Designing a nanobody against phosphoribosyl-AMP cyclohydrolase

The target, phosphoribosyl-AMP cyclohydrolase: MNTEPTWMAEVVFDENGLIPAIAQDAETGQILMVAWMSREALAETAATGRAVYWSRSRQRLWRKGEESGHAQDVHELRLDCDGDVILLKVHQNGGIACHTGRASCFYRRLEGTASQAEWITIDPVLKDPELIYK

The starting nanobody, numbered sequentially along its chain: QVQLQESGGGLVQSGGSLRLSCAASRNTYKIVAAGWYRQAPGNQRELVASIRSDGGTKYVDSVKGRFTISRDIAENTVYLQMNSLNPEDTAVYYCKGLVKAGGVFRFYWGKGTQVTVSS

Here is the predicted structure of the unmutated complex.
Amino acid sequence: MNTEPTWMAEVVFDENGLIPAIAQDAETGQILMVAWMSREALAETAATGRAVYWSRSRQRLWRKGEESGHAQDVHELRLDCDGDVILLKVHQNGGIACHTGRASCFYRRLEGTASQAEWITIDPVLKDPELIYK
Amino acid sequence: QVQLQESGGGLVQSGGSLRLSCAASRNTYKIVAAGWYRQAPGNQRELVASIRSDGGTKYVDSVKGRFTISRDIAENTVYLQMNSLNPEDTAVYYCKGLVKAGGVFRFYWGKGTQVTVSS
Repeated sequence: MNTEPTWMAEVVFDENGLIPAIAQDAETGQILMVAWMSREALAETAATGRAVYWSRSRQRLWRKGEESGHAQDVHELRLDCDGDVILLKVHQNGGIACHTGRASCFYRRLEGTASQAEWITIDPVLKDPELIYK
Repeated sequence: QVQLQESGGGLVQSGGSLRLSCAASRNTYKIVAAGWYRQAPGNQRELVASIRSDGGTKYVDSVKGRFTISRDIAENTVYLQMNSLNPEDTAVYYCKGLVKAGGVFRFYWGKGTQVTVSS
């Protein structure tokens, strides 16, 4: 007997039981970060309205920012056309989604010529990481 | 427009019980999962208990064994039964629900209900 809710059954997890999740600022549209969710992480996110990820390195649920007060409040969940990517529309409490102290983890841009391109940091550190994390 | 509304708050003596309810403004606004949060003055709004769409529940340690979250699918209502209340439970309690309306799933906050536990 399948007791899984219909909406969860539409979600396609990969061979490791994980799905990529994109966090996007609900107001500005800025892409903040990418992480992974297990079925349990997605179910808890849906129940609480706060982003919960799966830490691949620690092999456990990651309730981002819950201890620091910089949690991500979810306004909306979207599923991509193949069912294998989650989009979270969030409010990032504190405005800093990246461990580097930047608003977004996507702070480097490819610049230069095809033969001499490099990844250039283009976004500022807005808050000292030492002050955010402990 | 979707609206969640809490009820059942009030003043109660230490050791007492209260039952909070969270309901949607229309029966077409299905609450599929929900969390109860609380906020005391000067503090952040913190999760207290949650219930998943499959019925799984989670509680913070400070309320485990005293509080019970439940959902009545037929009544489209989420409850928080609060037993053995103490003054540290005093807060505004908020429901945050994942609501299905017209095929769309979105989160909504309730307006909050005050719970005050006197010694």

Every structure and outcome here is a computed prediction, not a laboratory measurement.

Round 1. R52V and R106F together are predicted to weaken binding greatly. In the starting design, the binder's R52 in CDR2 rests against target A43 and A47, while its R106 in CDR3 forms a salt bridge with target E76. Neither replacement is charged, so the pairing with E76 becomes impossible. The variant cannot be placed reliably on the target, and the two effects cannot be separated. The starting design remains the incumbent, the best so far.

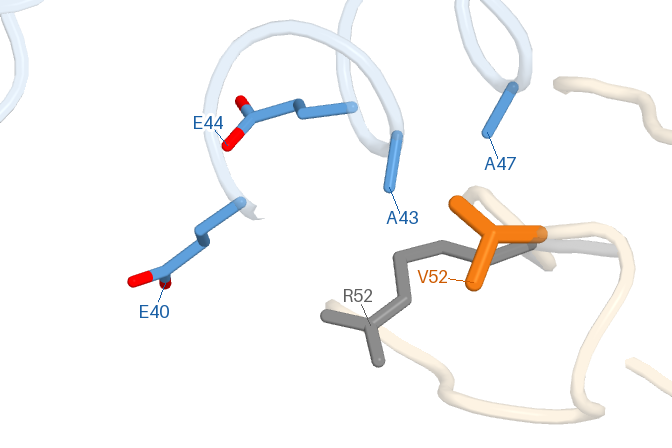
R52V overlaid on the earlier pose near target E40, A43, E44 and A47, with the old side chain gray, the new one orange and target residues blue. Throughout, dashed lines are the polar contacts of just the one model drawn; a bond that most other predictions lack is treated as absent in the text.

Round 2. With D54E and G56R, both in CDR2, the modelled interface improves. Binder D54 only grazes target P5, whereas the longer E54 also reaches T3. Position 56 goes from no lasting contact to a light one with target E40. An arginine near a glutamate plausibly helps, though neither change is tested alone. The gain comes despite the loss of binder S53's contact with target P5 and of binder G35's backbone hydrogen bond with target A47. Both changes are kept.

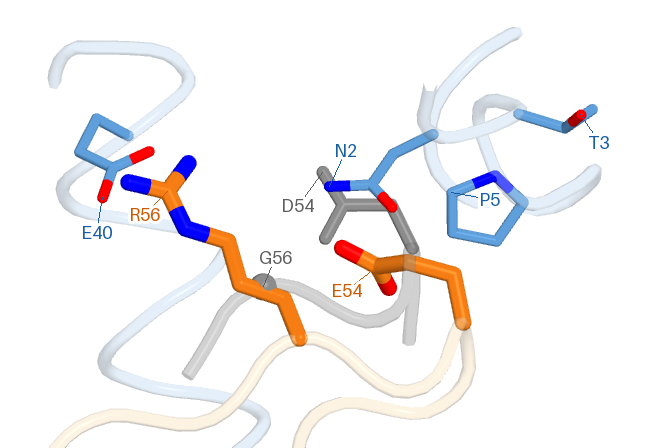
D54E and G56R with target N2, T3, P5 and E40.

Round 3. A33K is predicted to diminish binding sharply. The binder's A33, in CDR1, lies lightly against target A46 and A47; with lysine there, no dependable arrangement of the complex emerges. Two alanines offer no partner for a charge, and a long side chain probably lacks room beside them.

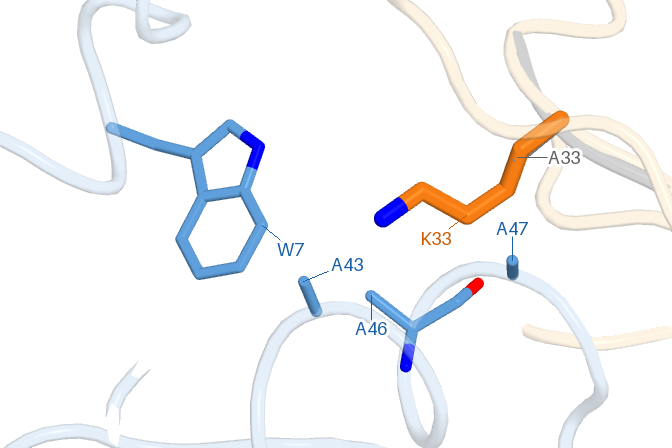
A33K superimposed on the earlier pose, with target W7, A43, A46 and A47.

Round 4. The variant carrying E54K and F105L scores far below the incumbent. Binder E54 brushes target T3 and P5, and F105 in CDR3 brushes target E76. One change reverses a charge and the other removes an aromatic ring, leaving the binder's placement uncertain. Such light contacts do not explain so large a loss.

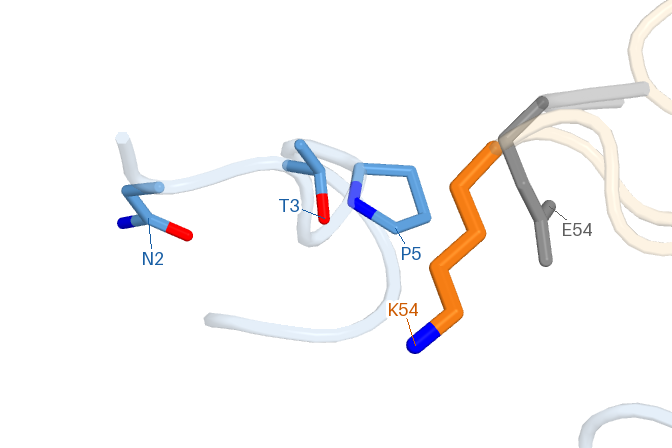
E54K beside target N2, T3 and P5.

Round 5. The modelled interface deteriorates severely with E54Y and K96P. Binder K96, in CDR3, lies against target G49 and hydrogen-bonds to the backbone of G49 and V74. A lysine's amino group suits backbone carbonyls, whereas proline cannot donate to them and also constrains its own backbone. This seems a likelier reason for the lack of a settled complex than disturbing E54's light contacts, but the pair leaves the question open.

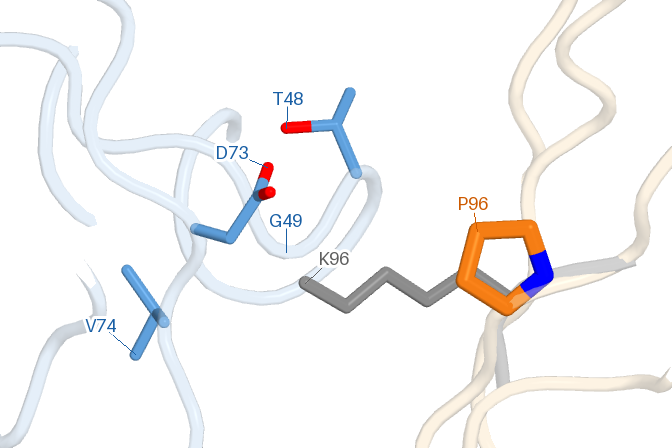
K96P set into the earlier pose among target T48, G49, D73 and V74.

Round 6. L98M, in CDR3, is predicted to strengthen binding. The binder's leucine just reaches target A46, while methionine makes light contact with both A46 and W7. Binder G35 also regains its backbone hydrogen bond with target A47. An unbranched, flexible side chain may fit this nonpolar spot more easily. Here the credit belongs to a single change, and M98 joins the incumbent.

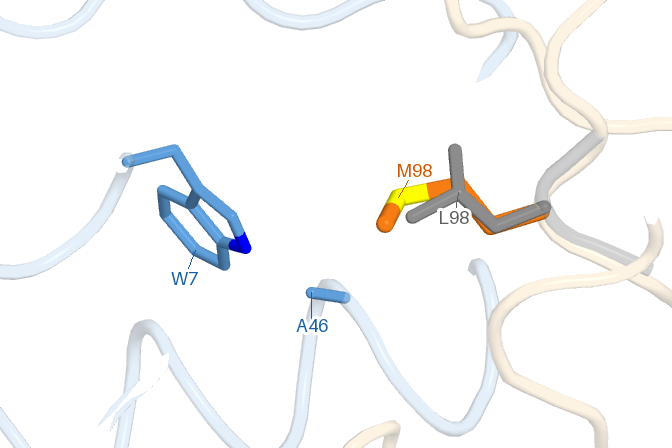
L98M next to target W7 and A46.

Round 7. With E54L and F107I, the nanobody is predicted to bind much more weakly. Binder F107, in CDR3, nestles among target A46, G49, V74, H75 and L77, and its backbone hydrogen-bonds with that of H75. Isoleucine is also hydrophobic, but it is smaller and branches near the backbone, so it probably cannot fill the space as the flat ring does. No trustworthy complex results, and replacing E54 may contribute.

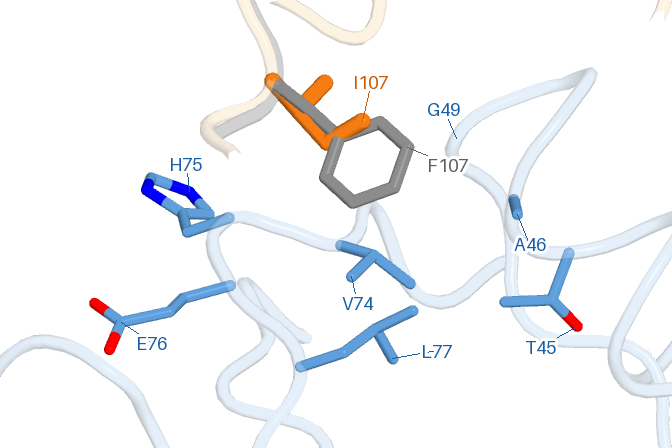
F107I overlaid on the earlier pose, with target T45, A46, G49, V74, H75, E76 and L77.

Round 8. G35N and R106T yield a design that scores far below the incumbent. The binder's G35, in CDR1, shares a backbone hydrogen bond with target A47, a close approach that a side chain might obstruct. Threonine at 106 is too short and lacks the charge to reproduce the salt bridge with target E76. Either could explain why the variant finds no clear position.

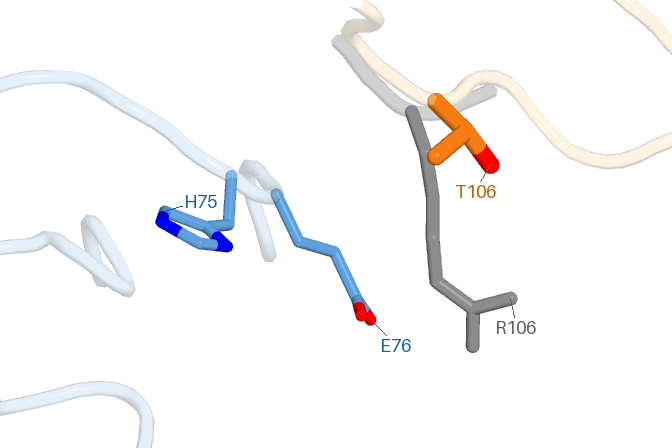
R106T superimposed on the earlier pose beside target H75 and E76.

Round 9. Combining K96V with M98Y is predicted to weaken binding drastically. Valine cannot make binder K96's hydrogen bonds to the backbone of target G49 and V74. Tyrosine puts a rigid ring where the flexible M98 skims target W7 and A46. The binding geometry becomes uncertain, and lost bonds, crowding or both could be responsible.

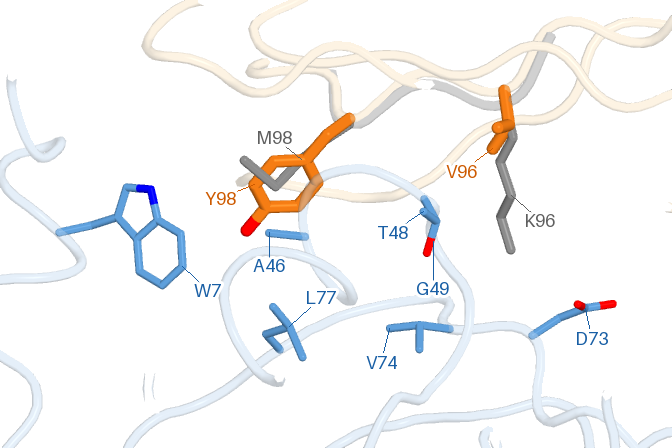
K96V and M98Y set into the earlier pose, with target W7, A46, T48, G49, D73, V74 and L77.

Round 10. R52N and K58R, both in CDR2, are predicted to diminish binding. In the incumbent, binder R52, R56 and K58 all form salt bridges with target E40. Afterwards none does, and N52 gives up the arginine's contact with target A43 for a faint one with A47. R58 retains the salt bridge with target E44 and, like the lysine, sits near the similarly charged target R63. Binder F107 gains a backbone hydrogen bond to target H75, while G35 loses its bond with target A47. These losses may contribute, but neither change is isolated.

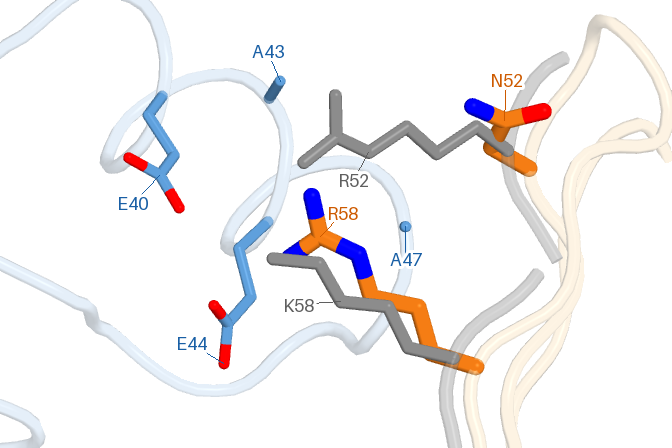
K58R and R52N near target E40, A43, E44 and A47.

Round 11. Under R56T and K96Y, the modelled interface deteriorates greatly. Threonine gives up binder R56's salt bridge with target E40. Tyrosine can donate a hydrogen bond, but its stiff ring is unlikely to reach the backbone of target G49 and V74 as K96 does. As with the other replacements of this lysine, no reliable complex forms in the prediction.

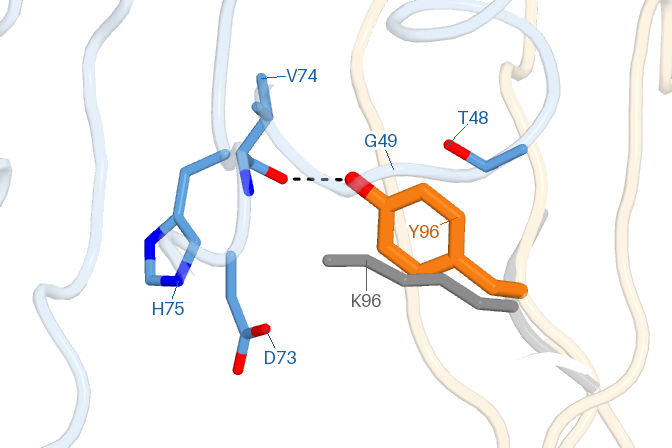
K96Y among target T48, G49, D73, V74 and H75.

Round 12. F107Y alone is predicted to make the nanobody bind far more weakly. The only addition is a hydroxyl on the ring that sits among target A46, G49, V74, H75 and L77, yet the binder's placement is no longer dependable. The likely inference is a snug, largely nonpolar pocket with no room or partner for that group.

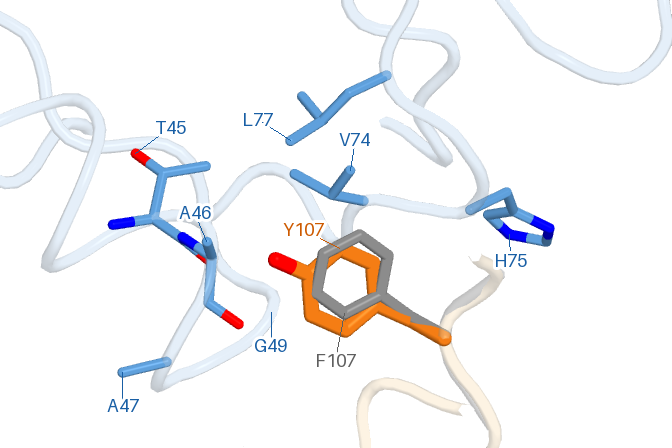
F107Y overlaid on the earlier pose, with target T45, A46, A47, G49, V74, H75 and L77.

Round 13. A33S paired with F107Y scores far below the incumbent. Serine adds a hydroxyl where binder A33 grazes target A46 and A47, and again the complex is unresolved. Since F107Y produces such a loss by itself, this shows only that A33S does not rescue it.

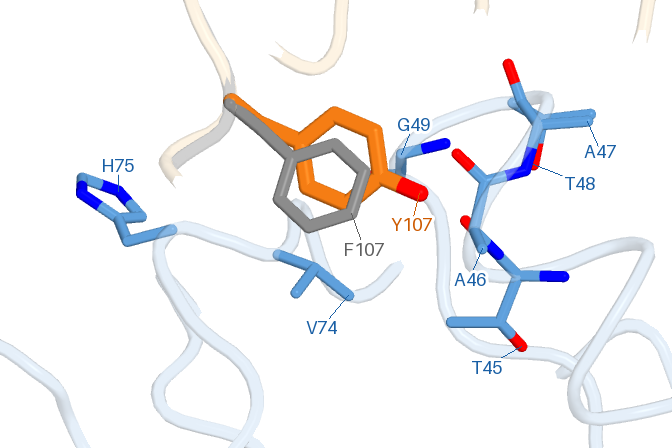
F107Y superimposed on the earlier pose, with target T45, A46, A47, T48, G49, V74 and H75.

Round 14. Y29D and R52S are predicted to boost binding. Binder position 29, in CDR1, has no persistent target contact before or after. S52 only brushes target A47, giving up the arginine's contact with A43, and the salt bridges from binder R52, R56 and K58 to target E40 all vanish. Binder G35's bond with target A47 goes too. In exchange, binder E54 settles against target P5 and F107 gains a backbone hydrogen bond to target H75. Round 10 shares much of this pattern with the opposite outcome, so the contacts do not fully explain the gain, though the E40 bridges appear dispensable. Both changes are carried forward.

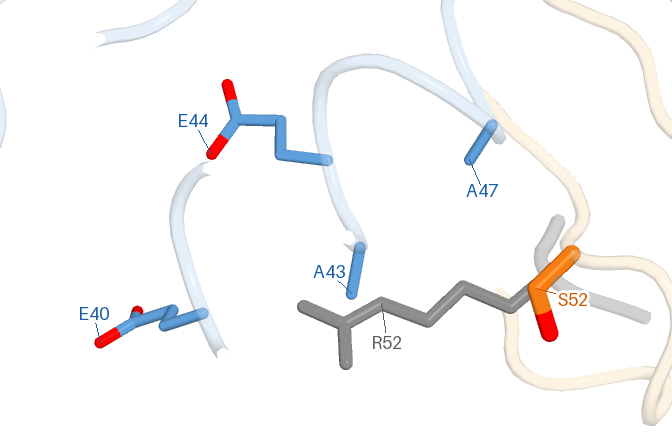
R52S near target E40, A43, E44 and A47.

Round 15. A33L with M98L is predicted to weaken binding severely. Binder A33 lightly meets target A46 and A47, and M98 also grazes A46; the variant has no convincing position on the target. Earlier designs tolerate leucine at 98, so suspicion falls mainly on bulk at 33, consistent with A33K.

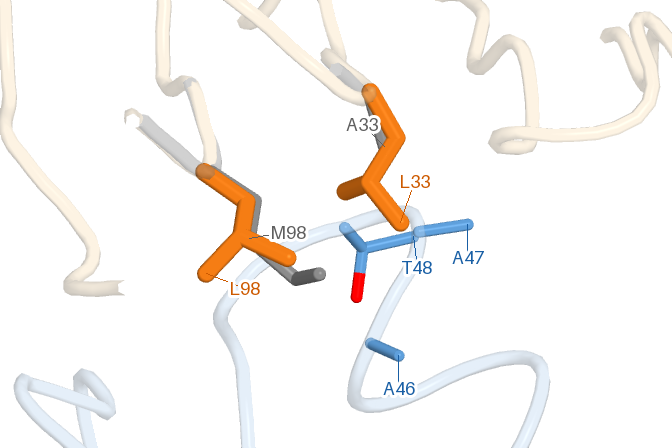
A33L and M98L set into the earlier pose beside target A46, A47 and T48.

Round 16. The modelled interface deteriorates sharply with G35D and Y108F. Binder G35 now just skims target A47, and Y108 in CDR3 leans on target H75. Phenylalanine keeps the ring, whereas aspartate introduces bulk and charge near the target surface. G35D is thus the more plausible reason that the placement becomes unreliable, though it is not tested alone.

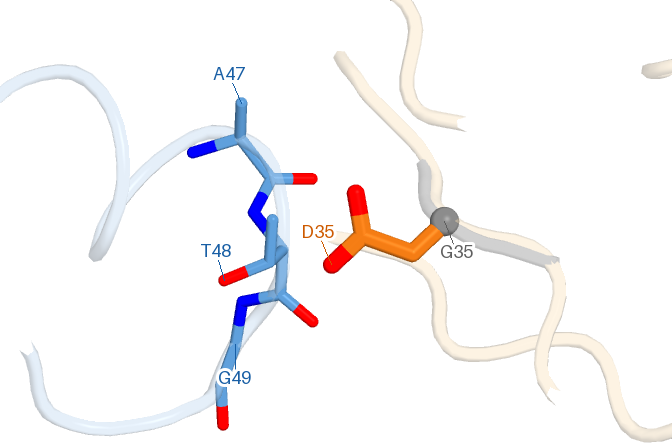
G35D overlaid on the earlier pose near target A47, T48 and G49.

Round 17. With A34L and R56S, the nanobody is predicted to bind more weakly. Position 34, in CDR1, makes slight contact with target A47 either way. Binder R56 now hydrogen-bonds to the backbone of target T3, while the short serine makes no lasting contact. Binder R106 also loses its contact with target H75, and F107 its added bond to that residue. These losses may outweigh the gains, in which binder G35 bonds with target A47, K58 pairs with target E40 and M98 sits closer to target A46. The incumbent stays.

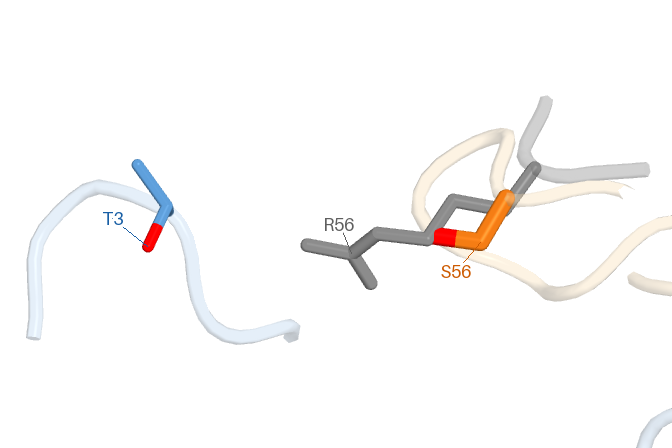
R56S beside target T3.

The best design overall comes from round 14 and carries Y29D, R52S, D54E, G56R and L98M. It scores far above the start, and its interface is predicted with confidence.

Its sequence is: QVQLQESGGGLVQSGGSLRLSCAASRNTDKIVAAGWYRQAPGNQRELVASISSEGRTKYVDSVKGRFTISRDIAENTVYLQMNSLNPEDTAVYYCKGMVKAGGVFRFYWGKGTQVTVSS

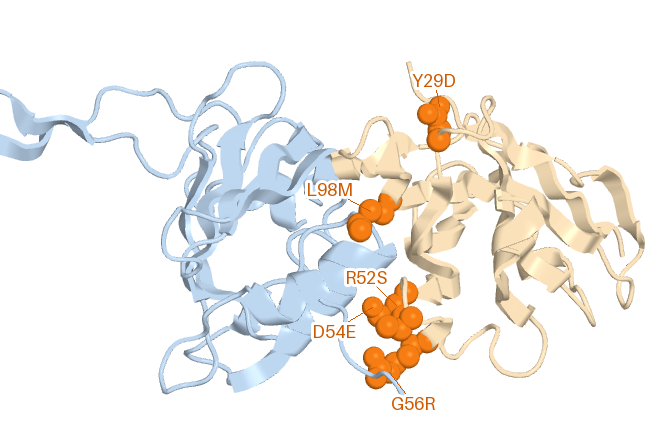
The whole final complex, with the target pale blue, the binder pale orange and side chains that differ from the start as orange spheres.

The predictions favor an interface centered on target A46 to R50 and the strand from D73 to L77. The clearest preference is phenylalanine at binder 107, with its ring in the pocket and its backbone bonded to target H75. They also favor lysine at 96 for the backbone of target G49 and V74, and arginine at 106 for target E76, although both are only ever replaced alongside other changes. Flexible methionine is preferred to leucine at 98.

The binder's framework adds contacts that no round tests: Y37 with target T48 and R50, Q44 with E67 and G69, R45 with R50, L47 with T48, and W109 with D73. In CDR2, the favored combination is a small S52, E54 against target P5 and a long R56 reaching the backbone of target T3.

The predictions discourage tyrosine at binder 107 and a long side chain at 33. With less certainty, they discourage isoleucine at 107 and replacing G35 or E54. Salt bridges to target E40 are not worth preserving for their own sake, since the best design has none.